Q: What is the target here, and what kind of binder is set against it?
Target sequence: MAADAAAAEVESVVIMTSGISSTAEERREMAQREKRDVAELLLPQRVEDLRNLFQRCMHRPPWMPSFILRDFIEVMFKDYRKERAELLQEVLSNGVGWDTLPLLKQETLILWGDKDSIFPLSLAYGLQRHLGDKARLQVIKEAGHALPLEKPHDVNQMIKRFLLQQNVM
Starting design: KKRVKITMSEILSEFLQFFAYKKKDEDNDSFDELQKARNKSGNPNAIILDYDDDDDSDLDYFLDNILSI

A: The target is an AB hydrolase-1 domain-containing protein from Vanilla planifolia, perhaps one domain of it, and the binder is a 69-residue minibinder. Each verdict on binding comes from a predicted score for the interface, and the structures are modelled too; nothing here is measured.

Q: What does the site look like?

A: The target offers a strand, Ser12 to Met16, which the binder's first strand pairs with. Beside it lies a greasy groove lined by Leu53, Phe54, Cys57, Phe72 and Met76, where the binder's first helix sits. Target Asp71 and Arg84 add charge at its rim, and a helix from Pro152 to Leu163 meets the binder's last helix and tail.

Q: Take a variant with Lys5 to Glu, Phe18 to Leu, Phe19 to Glu and Ser68 to Thr. What happens?

A: Lys5 pairs through its backbone with target Ser12 and Val14. Phe18 covers Ile68, Asp71, Phe72, Val75 and Met76, Phe19 covers Phe54, Met64 and Leu149, and Ser68 hydrogen-bonds to Asn156. The variant ranks level with the start, which stays the parent sequence. Glu5 keeps the pairing, Leu18 keeps only Phe72 and adds Phe54, and Glu19 keeps only Leu149. Thr68 holds its hydrogen bond and adds Pro148, Pro152 and Val155, which may offset the lost aromatic surface.

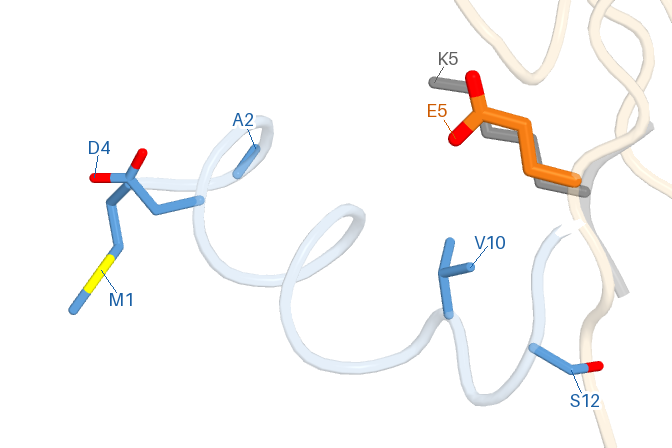
Lys5 to Glu near target Val10 and Ser12, with the old side chain gray, the new one orange and the target's residues blue. Here and below, any dashes link polar atoms that lie close in one sampled model; a bond that most other predictions lack is treated as absent in the text.

Q: And Arg3 to Lys, Asn43 to Asp and Leu67 to Phe?

A: Arg3 lies on target Val10 and pairs with Glu11 and Ser12, Asn43 has no steady contact, and Leu67 rests on Pro148. This variant ranks better and becomes the parent sequence. Lys3 keeps Val10 and Glu11 but not the Ser12 pairing, and Asp43 still touches nothing steadily. Phe67 now reaches Met16, Pro148 and Val155, so its larger aromatic surface is a plausible reason, though the three changes are not separated.

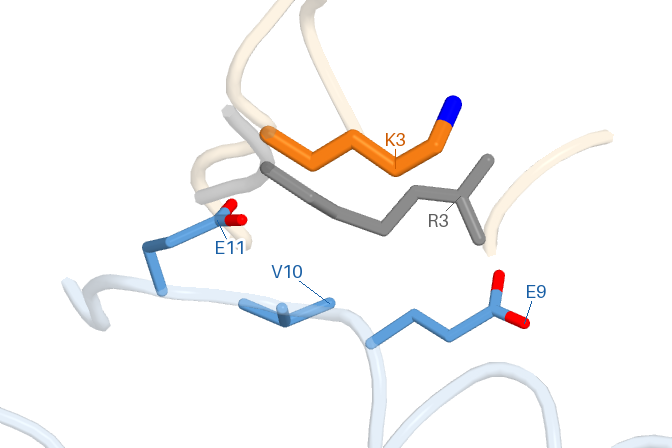
Arg3 to Lys beside target Glu9, Val10 and Glu11.

Q: Next, Val4 to Leu, Gln17 to Glu and Asp60 to Asn?

A: Val4 packs against target Ser12 and Leu163, Gln17 against Met76, and Asp60 forms a salt bridge, a pairing of opposite charges, with Lys160. Predicted affinity hardly moves, and the parent sequence stands. Leu4 adds Val13 and Glu17 keeps Met76, while neutral Asn60 only grazes Lys160. Extra packing may balance the lost charge pair.

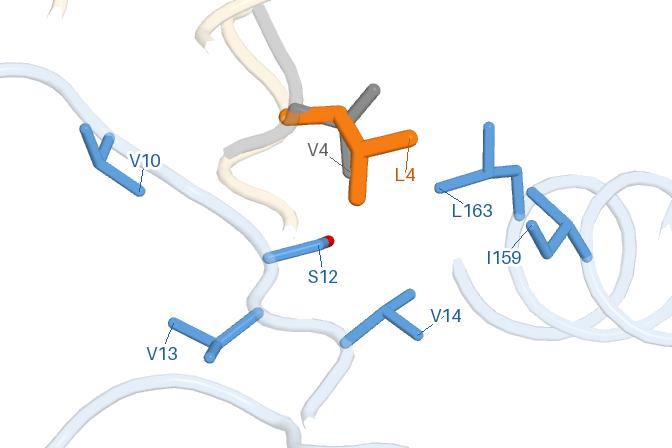
Val4 to Leu among target Ser12, Val13 and Leu163.

Q: What about Ile11 to Tyr, Asp52 to Val and Asp60 to Glu?

A: Ile11 sits on target Leu42 and Leu53, Asp52 has no steady contact, and Asp60 bridges to Lys160. The result is a tie, so the parent sequence is kept. Tyr11 adds Ile118 and Phe119, Val52 just brushes Leu164, and Glu60 retains the salt bridge. Elsewhere, binder Glu10 loses its salt bridge with target Arg84, which may cancel what the larger Tyr gains.

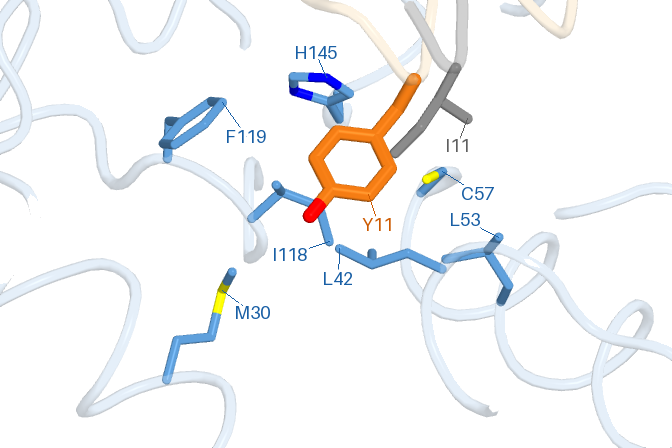
Ile11 to Tyr near target Leu42, Leu53, Ile118 and Phe119.

Q: Suppose Glu10 becomes Arg, Phe15 Arg, Lys22 Tyr and Leu59 Glu?

A: Glu10 bridges to target Arg84, and Lys22 to Asp71. Phe15 fills the groove between Leu53, Phe54, Cys57, Phe72 and Leu149, and Leu59 touches Leu163. Predicted affinity decreases, and the parent sequence remains. Arg10 moves to Leu87 and Trp98, Arg15 makes only weak contacts, Tyr22 packs against Phe72, and Glu59 touches nothing steadily. Charge in a greasy groove is a likely cost, but four changes came together.

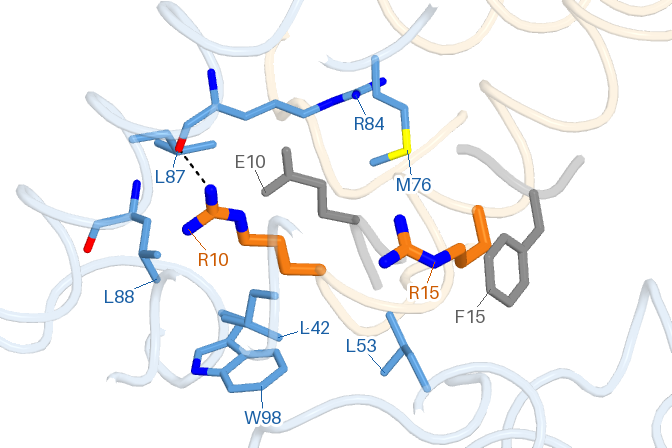
Phe15 to Arg and Glu10 to Arg near target Leu53, Arg84, Leu87 and Trp98.

Q: Then Gln17 to Lys, Phe19 to Tyr and Asp64 to Gln?

A: Gln17 rests on target Met76, Phe19 on Phe54, Met64 and Leu149, and Asp64 hydrogen-bonds to Asn156. The variant ranks worse and is set aside. Lys17 keeps Met76, Tyr19 gives up Phe54, and Gln64 has no steady contact. The lost hydrogen bond and the lost aromatic contact may both matter; nothing here tells them apart.

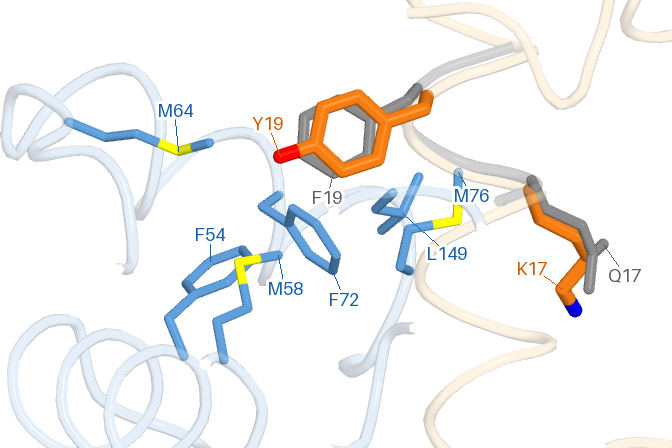
Phe19 to Tyr and Gln17 to Lys near target Phe54, Met64, Met76 and Leu149.

Q: How about Thr7 to Tyr, Glu10 to Trp and Phe19 to Leu?

A: Thr7 pairs through its backbone with target Val14 and Met16, Glu10 bridges to Arg84, and Phe19 covers Phe54, Met64 and Leu149. Predicted affinity stays about where it was, and so does the parent sequence. Tyr7 keeps the pairing and adds Val13, Ile15 and Ile20. Trp10 swaps the salt bridge for Leu87 and Leu88, and Leu19 holds only Leu149. New greasy contacts may make up for those lost.

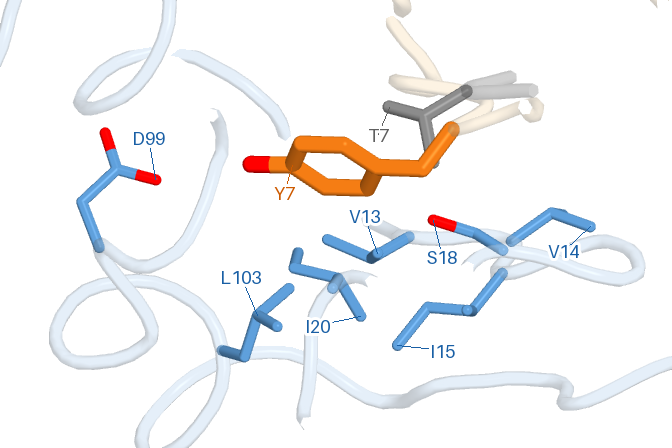
Thr7 to Tyr beside target Val13, Ile15 and Ile20.

Q: Consider Lys3 to Ser, Ile11 to Leu, Leu59 to Phe and Ser68 to Gln.

A: Lys3 packs on target Val10 and pairs with Glu11, Ile11 sits on Leu42 and Leu53, Leu59 meets Leu163, and Ser68 only skims Pro148 and Pro152. The variant ranks worse, leaving the parent sequence in place. Ser3 loses Val10, though its side chain hydrogen-bonds to the backbone of Glu9. Leu11 adds His145, Phe59 adds Ile159, and Gln68 stays loosely placed. The shorter side chain at position 3 is one possible cause, not an isolated one.

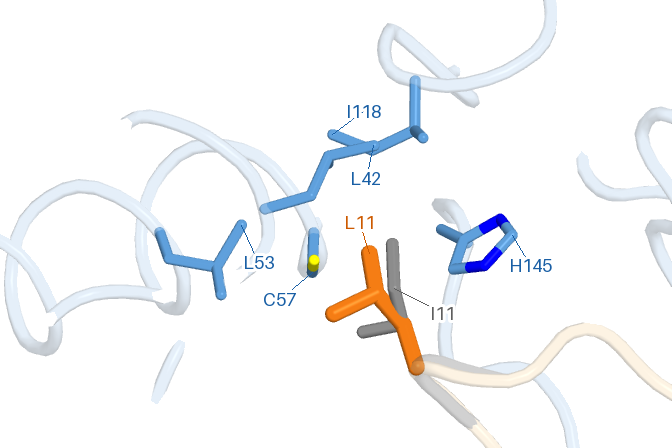
Ile11 to Leu near target Leu42, Leu53 and His145.

Q: And Lys2 to Ile, Lys5 to Arg, Ile11 to Tyr and Leu59 to His?

A: Lys2 lies against target Glu11, Lys5 packs on Val10 and pairs with Ser12 and Val14, Ile11 covers Leu42 and Leu53, and Leu59 touches Leu163. Predicted affinity decreases sharply, and the parent sequence holds. Ile2 turns to Leu163 and Asn167, Arg5 keeps the pairing but not Val10, Tyr11 adds Cys57, Ile118 and His145, and His59 loses contact. The salt bridges of binder Glu10 and Asp60 also vanish, so lost charge pairing may contribute.

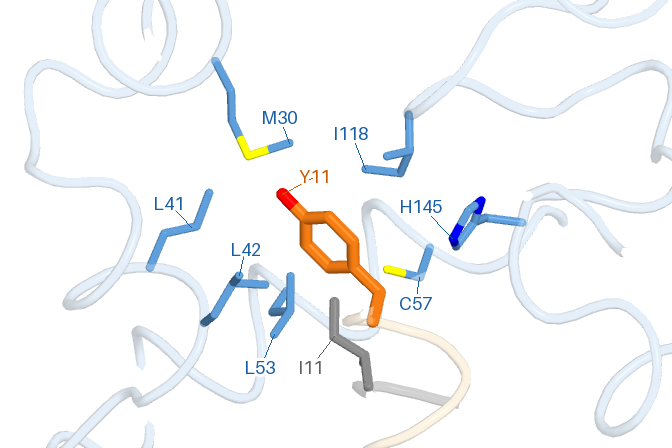
Ile11 to Tyr near target Leu42, Leu53, Cys57, Ile118 and His145.

Q: What of Lys5 to Met, Glu14 to Trp and Tyr51 to Arg?

A: Lys5 packs on target Val10 within the strand pairing, Glu14 touches Met76 and bridges to Arg84, and Tyr51 rests on Leu163. This one ranks worse and goes no further. Met5 adds Ala3, Trp14 spreads over Leu42, Leu43, Met76 and Phe77, and Arg51 gains a salt bridge with Glu11. Yet Glu10 loses Arg84 as well, so that target charge is left without either partner, a likely cost.

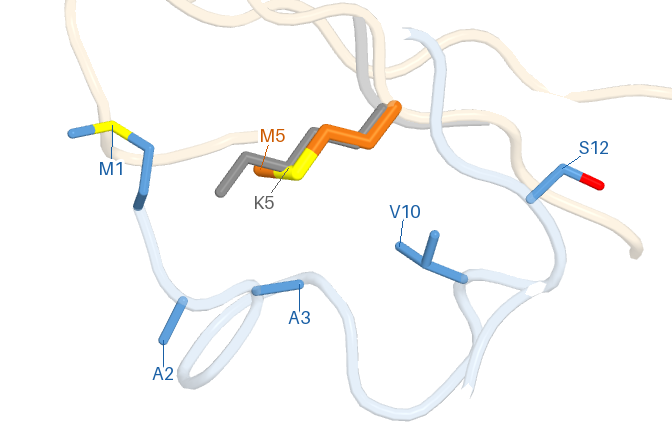
Lys5 to Met near target Ala3, Val10 and Ser12.

Q: Now Lys5 to Tyr, Met8 to His, Glu14 to Leu and Phe15 to Gln?

A: Lys5 packs on target Val10, Met8 skims Met16 and Ser18, Glu14 bridges to Arg84, and Phe15 fills the groove. The variant ranks far worse, so the parent sequence is unchanged. The whole binder shifts. Tyr5 adds Ala6 and Val13, His8 settles on Met16, Leu14 moves to Leu87 and Leu88, and Gln15 keeps only a contact with Phe77. A polar side chain replacing an aromatic one in the groove probably hurts, alongside the lost charge pairs.

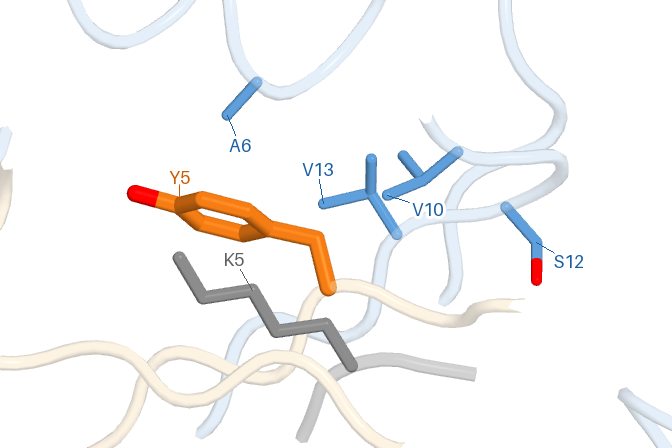
Lys5 to Tyr near target Ala6, Val10 and Val13.

Q: Try Thr7 to Ile, Gln17 to Glu, Ile47 to Val and Asp52 to Gly.

A: Thr7 pairs with target Val14 and Met16 through its backbone, Gln17 packs on Met76, and Ile47 and Asp52 have no steady contacts. Predicted affinity increases, and this variant becomes the parent sequence. Ile7 keeps the pairing and adds Ile15, Glu17 keeps Met76, and Val47 and Gly52 still touch nothing steadily. The greasy contact from Ile7 may help, but no variant isolates it, and Leu59 and Asp60 actually lose contacts.

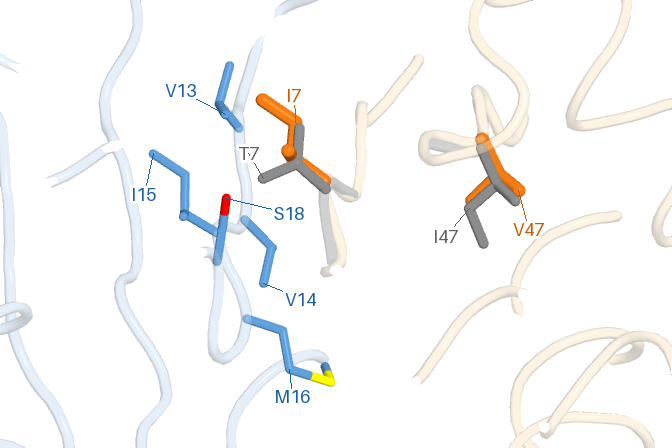
Thr7 to Ile and Ile47 to Val near target Val14, Ile15 and Met16.

Q: Next come Phe15 to Tyr, Leu16 to Ile and Leu63 to His.

A: Phe15 touches target Leu53, Phe54, Cys57, Phe72, Ala146 and Leu149. Leu16 grazes Leu149, and Leu63 packs on Asn156, Ile159 and Lys160. The variant ranks worse, and the parent sequence carries on. The binder shifts: Tyr15 loses Ala146 and Leu149, Ile16 gains Leu149, and His63 moves to Pro152 and His153. Added polarity at two greasy positions may be the problem.

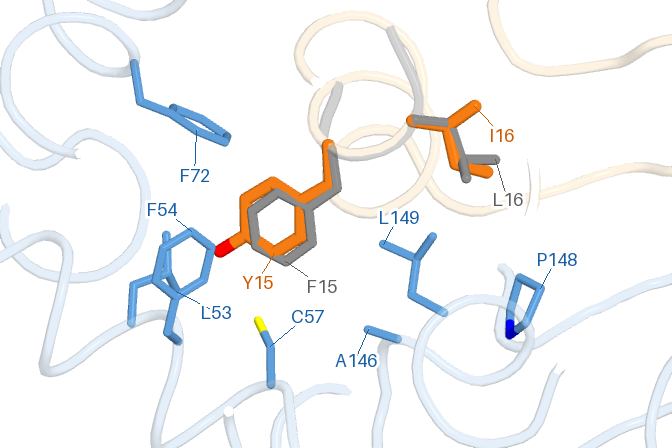
Phe15 to Tyr and Leu16 to Ile near target Phe54, Cys57, Phe72 and Leu149.

Q: And Val4 to Leu, Glu14 to Gln and Phe18 to Tyr?

A: Val4 touches target Ser12 and Leu163, Glu14 packs on Met76 and Phe77 and bridges to Arg84, and Phe18 covers Asp71, Phe72, Val75 and Met76. It comes out even, with no change of parent sequence. Leu4 adds Val13 and Val14, and Gln14 keeps its packing but not the salt bridge. Tyr18 keeps its contacts and gains a hydrogen bond to Asp71, which may offset that loss.

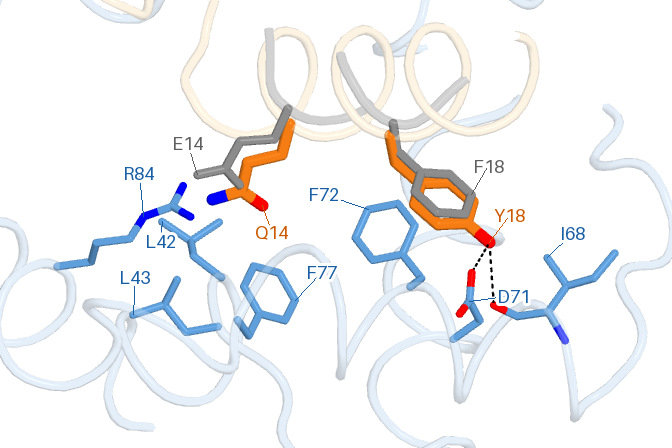
Phe18 to Tyr and Glu14 to Gln near target Asp71, Phe72, Phe77 and Arg84.

Q: What do Lys3 to Arg, Gln35 to Met, Arg38 to Ile and Phe67 to Ile do?

A: Lys3 packs on target Val10 and pairs with Glu11, Gln35 and Arg38 touch nothing steadily, and Phe67 covers Met16, Pro148, Val155 and Ile159. Predicted affinity drops a long way, and the parent sequence stays. The binder shifts, Arg3 loses Val10, positions 35 and 38 remain without contacts, and Ile67 has no steady contact at all. Losing the aromatic ring at 67 is a likely contributor.

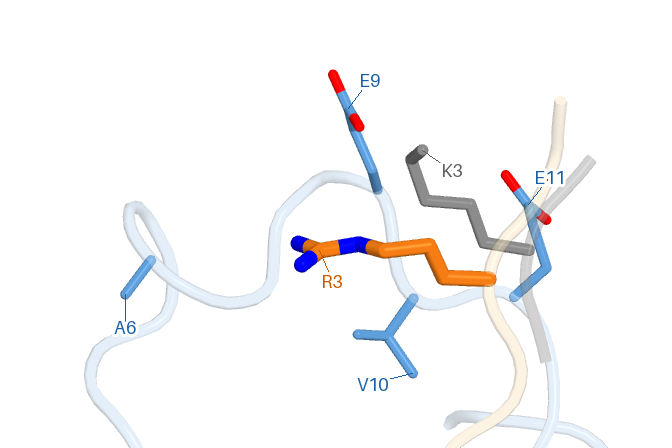
Lys3 to Arg near target Glu9, Val10 and Glu11.

Q: Finally, Lys3 to Tyr, Lys5 to Trp and Leu63 to Tyr?

A: Lys3 and Lys5 both pack on target Val10 within the strand pairing, and Leu63 covers Asn156, Ile159 and Lys160. The variant ranks far worse and is not kept. Tyr3 adds Glu9, and Trp5 matches the contacts of Lys5. Tyr63, however, barely meets Asn156, and Phe67 loses Ile159. The strand contacts do not explain the drop; the poorer packing around 63 might.

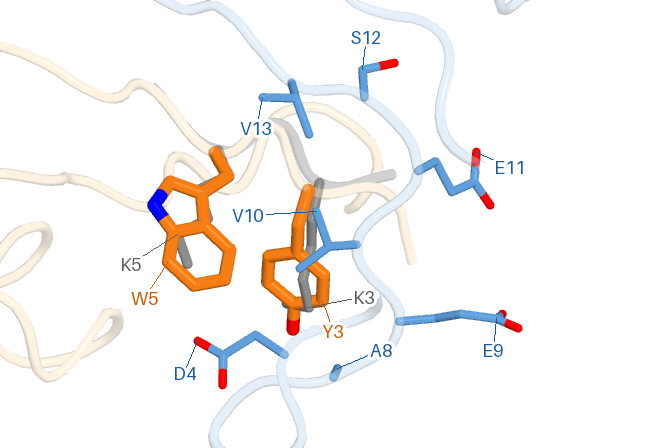
Lys3 to Tyr and Lys5 to Trp near target Glu9, Val10, Glu11 and Ser12.

Q: Which design is best overall?

A: It is the variant that brought in Ile7, Glu17, Val47 and Gly52, on top of the earlier Lys3, Asp43 and Phe67. It ranks far better than the start, with a confidently predicted interface, though whether it really binds is unknown.
Final design: KKKVKIIMSEILSEFLEFFAYKKKDEDNDSFDELQKARNKSGDPNAVILDYGDDDDSDLDYFLDNIFSI

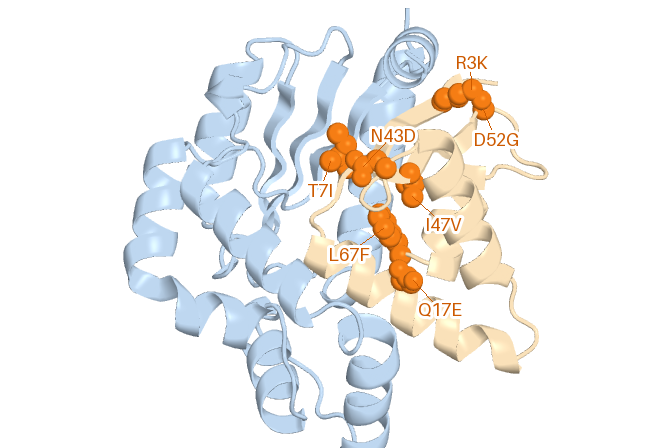
The whole final complex, with the target pale blue, the binder pale orange and the side chains that differ from the start as orange spheres.

Q: So what does this target want from a binder?

A: The predictions favor a first strand that keeps its backbone pairing with target residues 11 to 16. Lys suits position 3, since Ser, Arg and Tyr all appear in variants that rank lower, always with other changes. Position 7 takes a greasy side chain well, and position 4 accepts Val or Leu.

In the groove, position 15 looks like the firmest demand: Phe is favored, and Arg, Gln and Tyr each come with a loss. Position 18 is more forgiving, tolerating Leu or Tyr. Acids at 10 and 14 suit target Arg84, and Lys22 suits Asp71, but variants lacking one of the Arg84 bridges can still hold level, so neither bridge seems essential alone.

Toward the end of the chain, Phe67 and Leu63 cover the target's Pro148 to Lys160 region; Ile at 67, and His or Tyr at 63, are best avoided. Polar or charged groups in the groove look risky, as does trading several contacts at once. Most of these changes were tried in groups, so each lesson is a lead rather than a rule.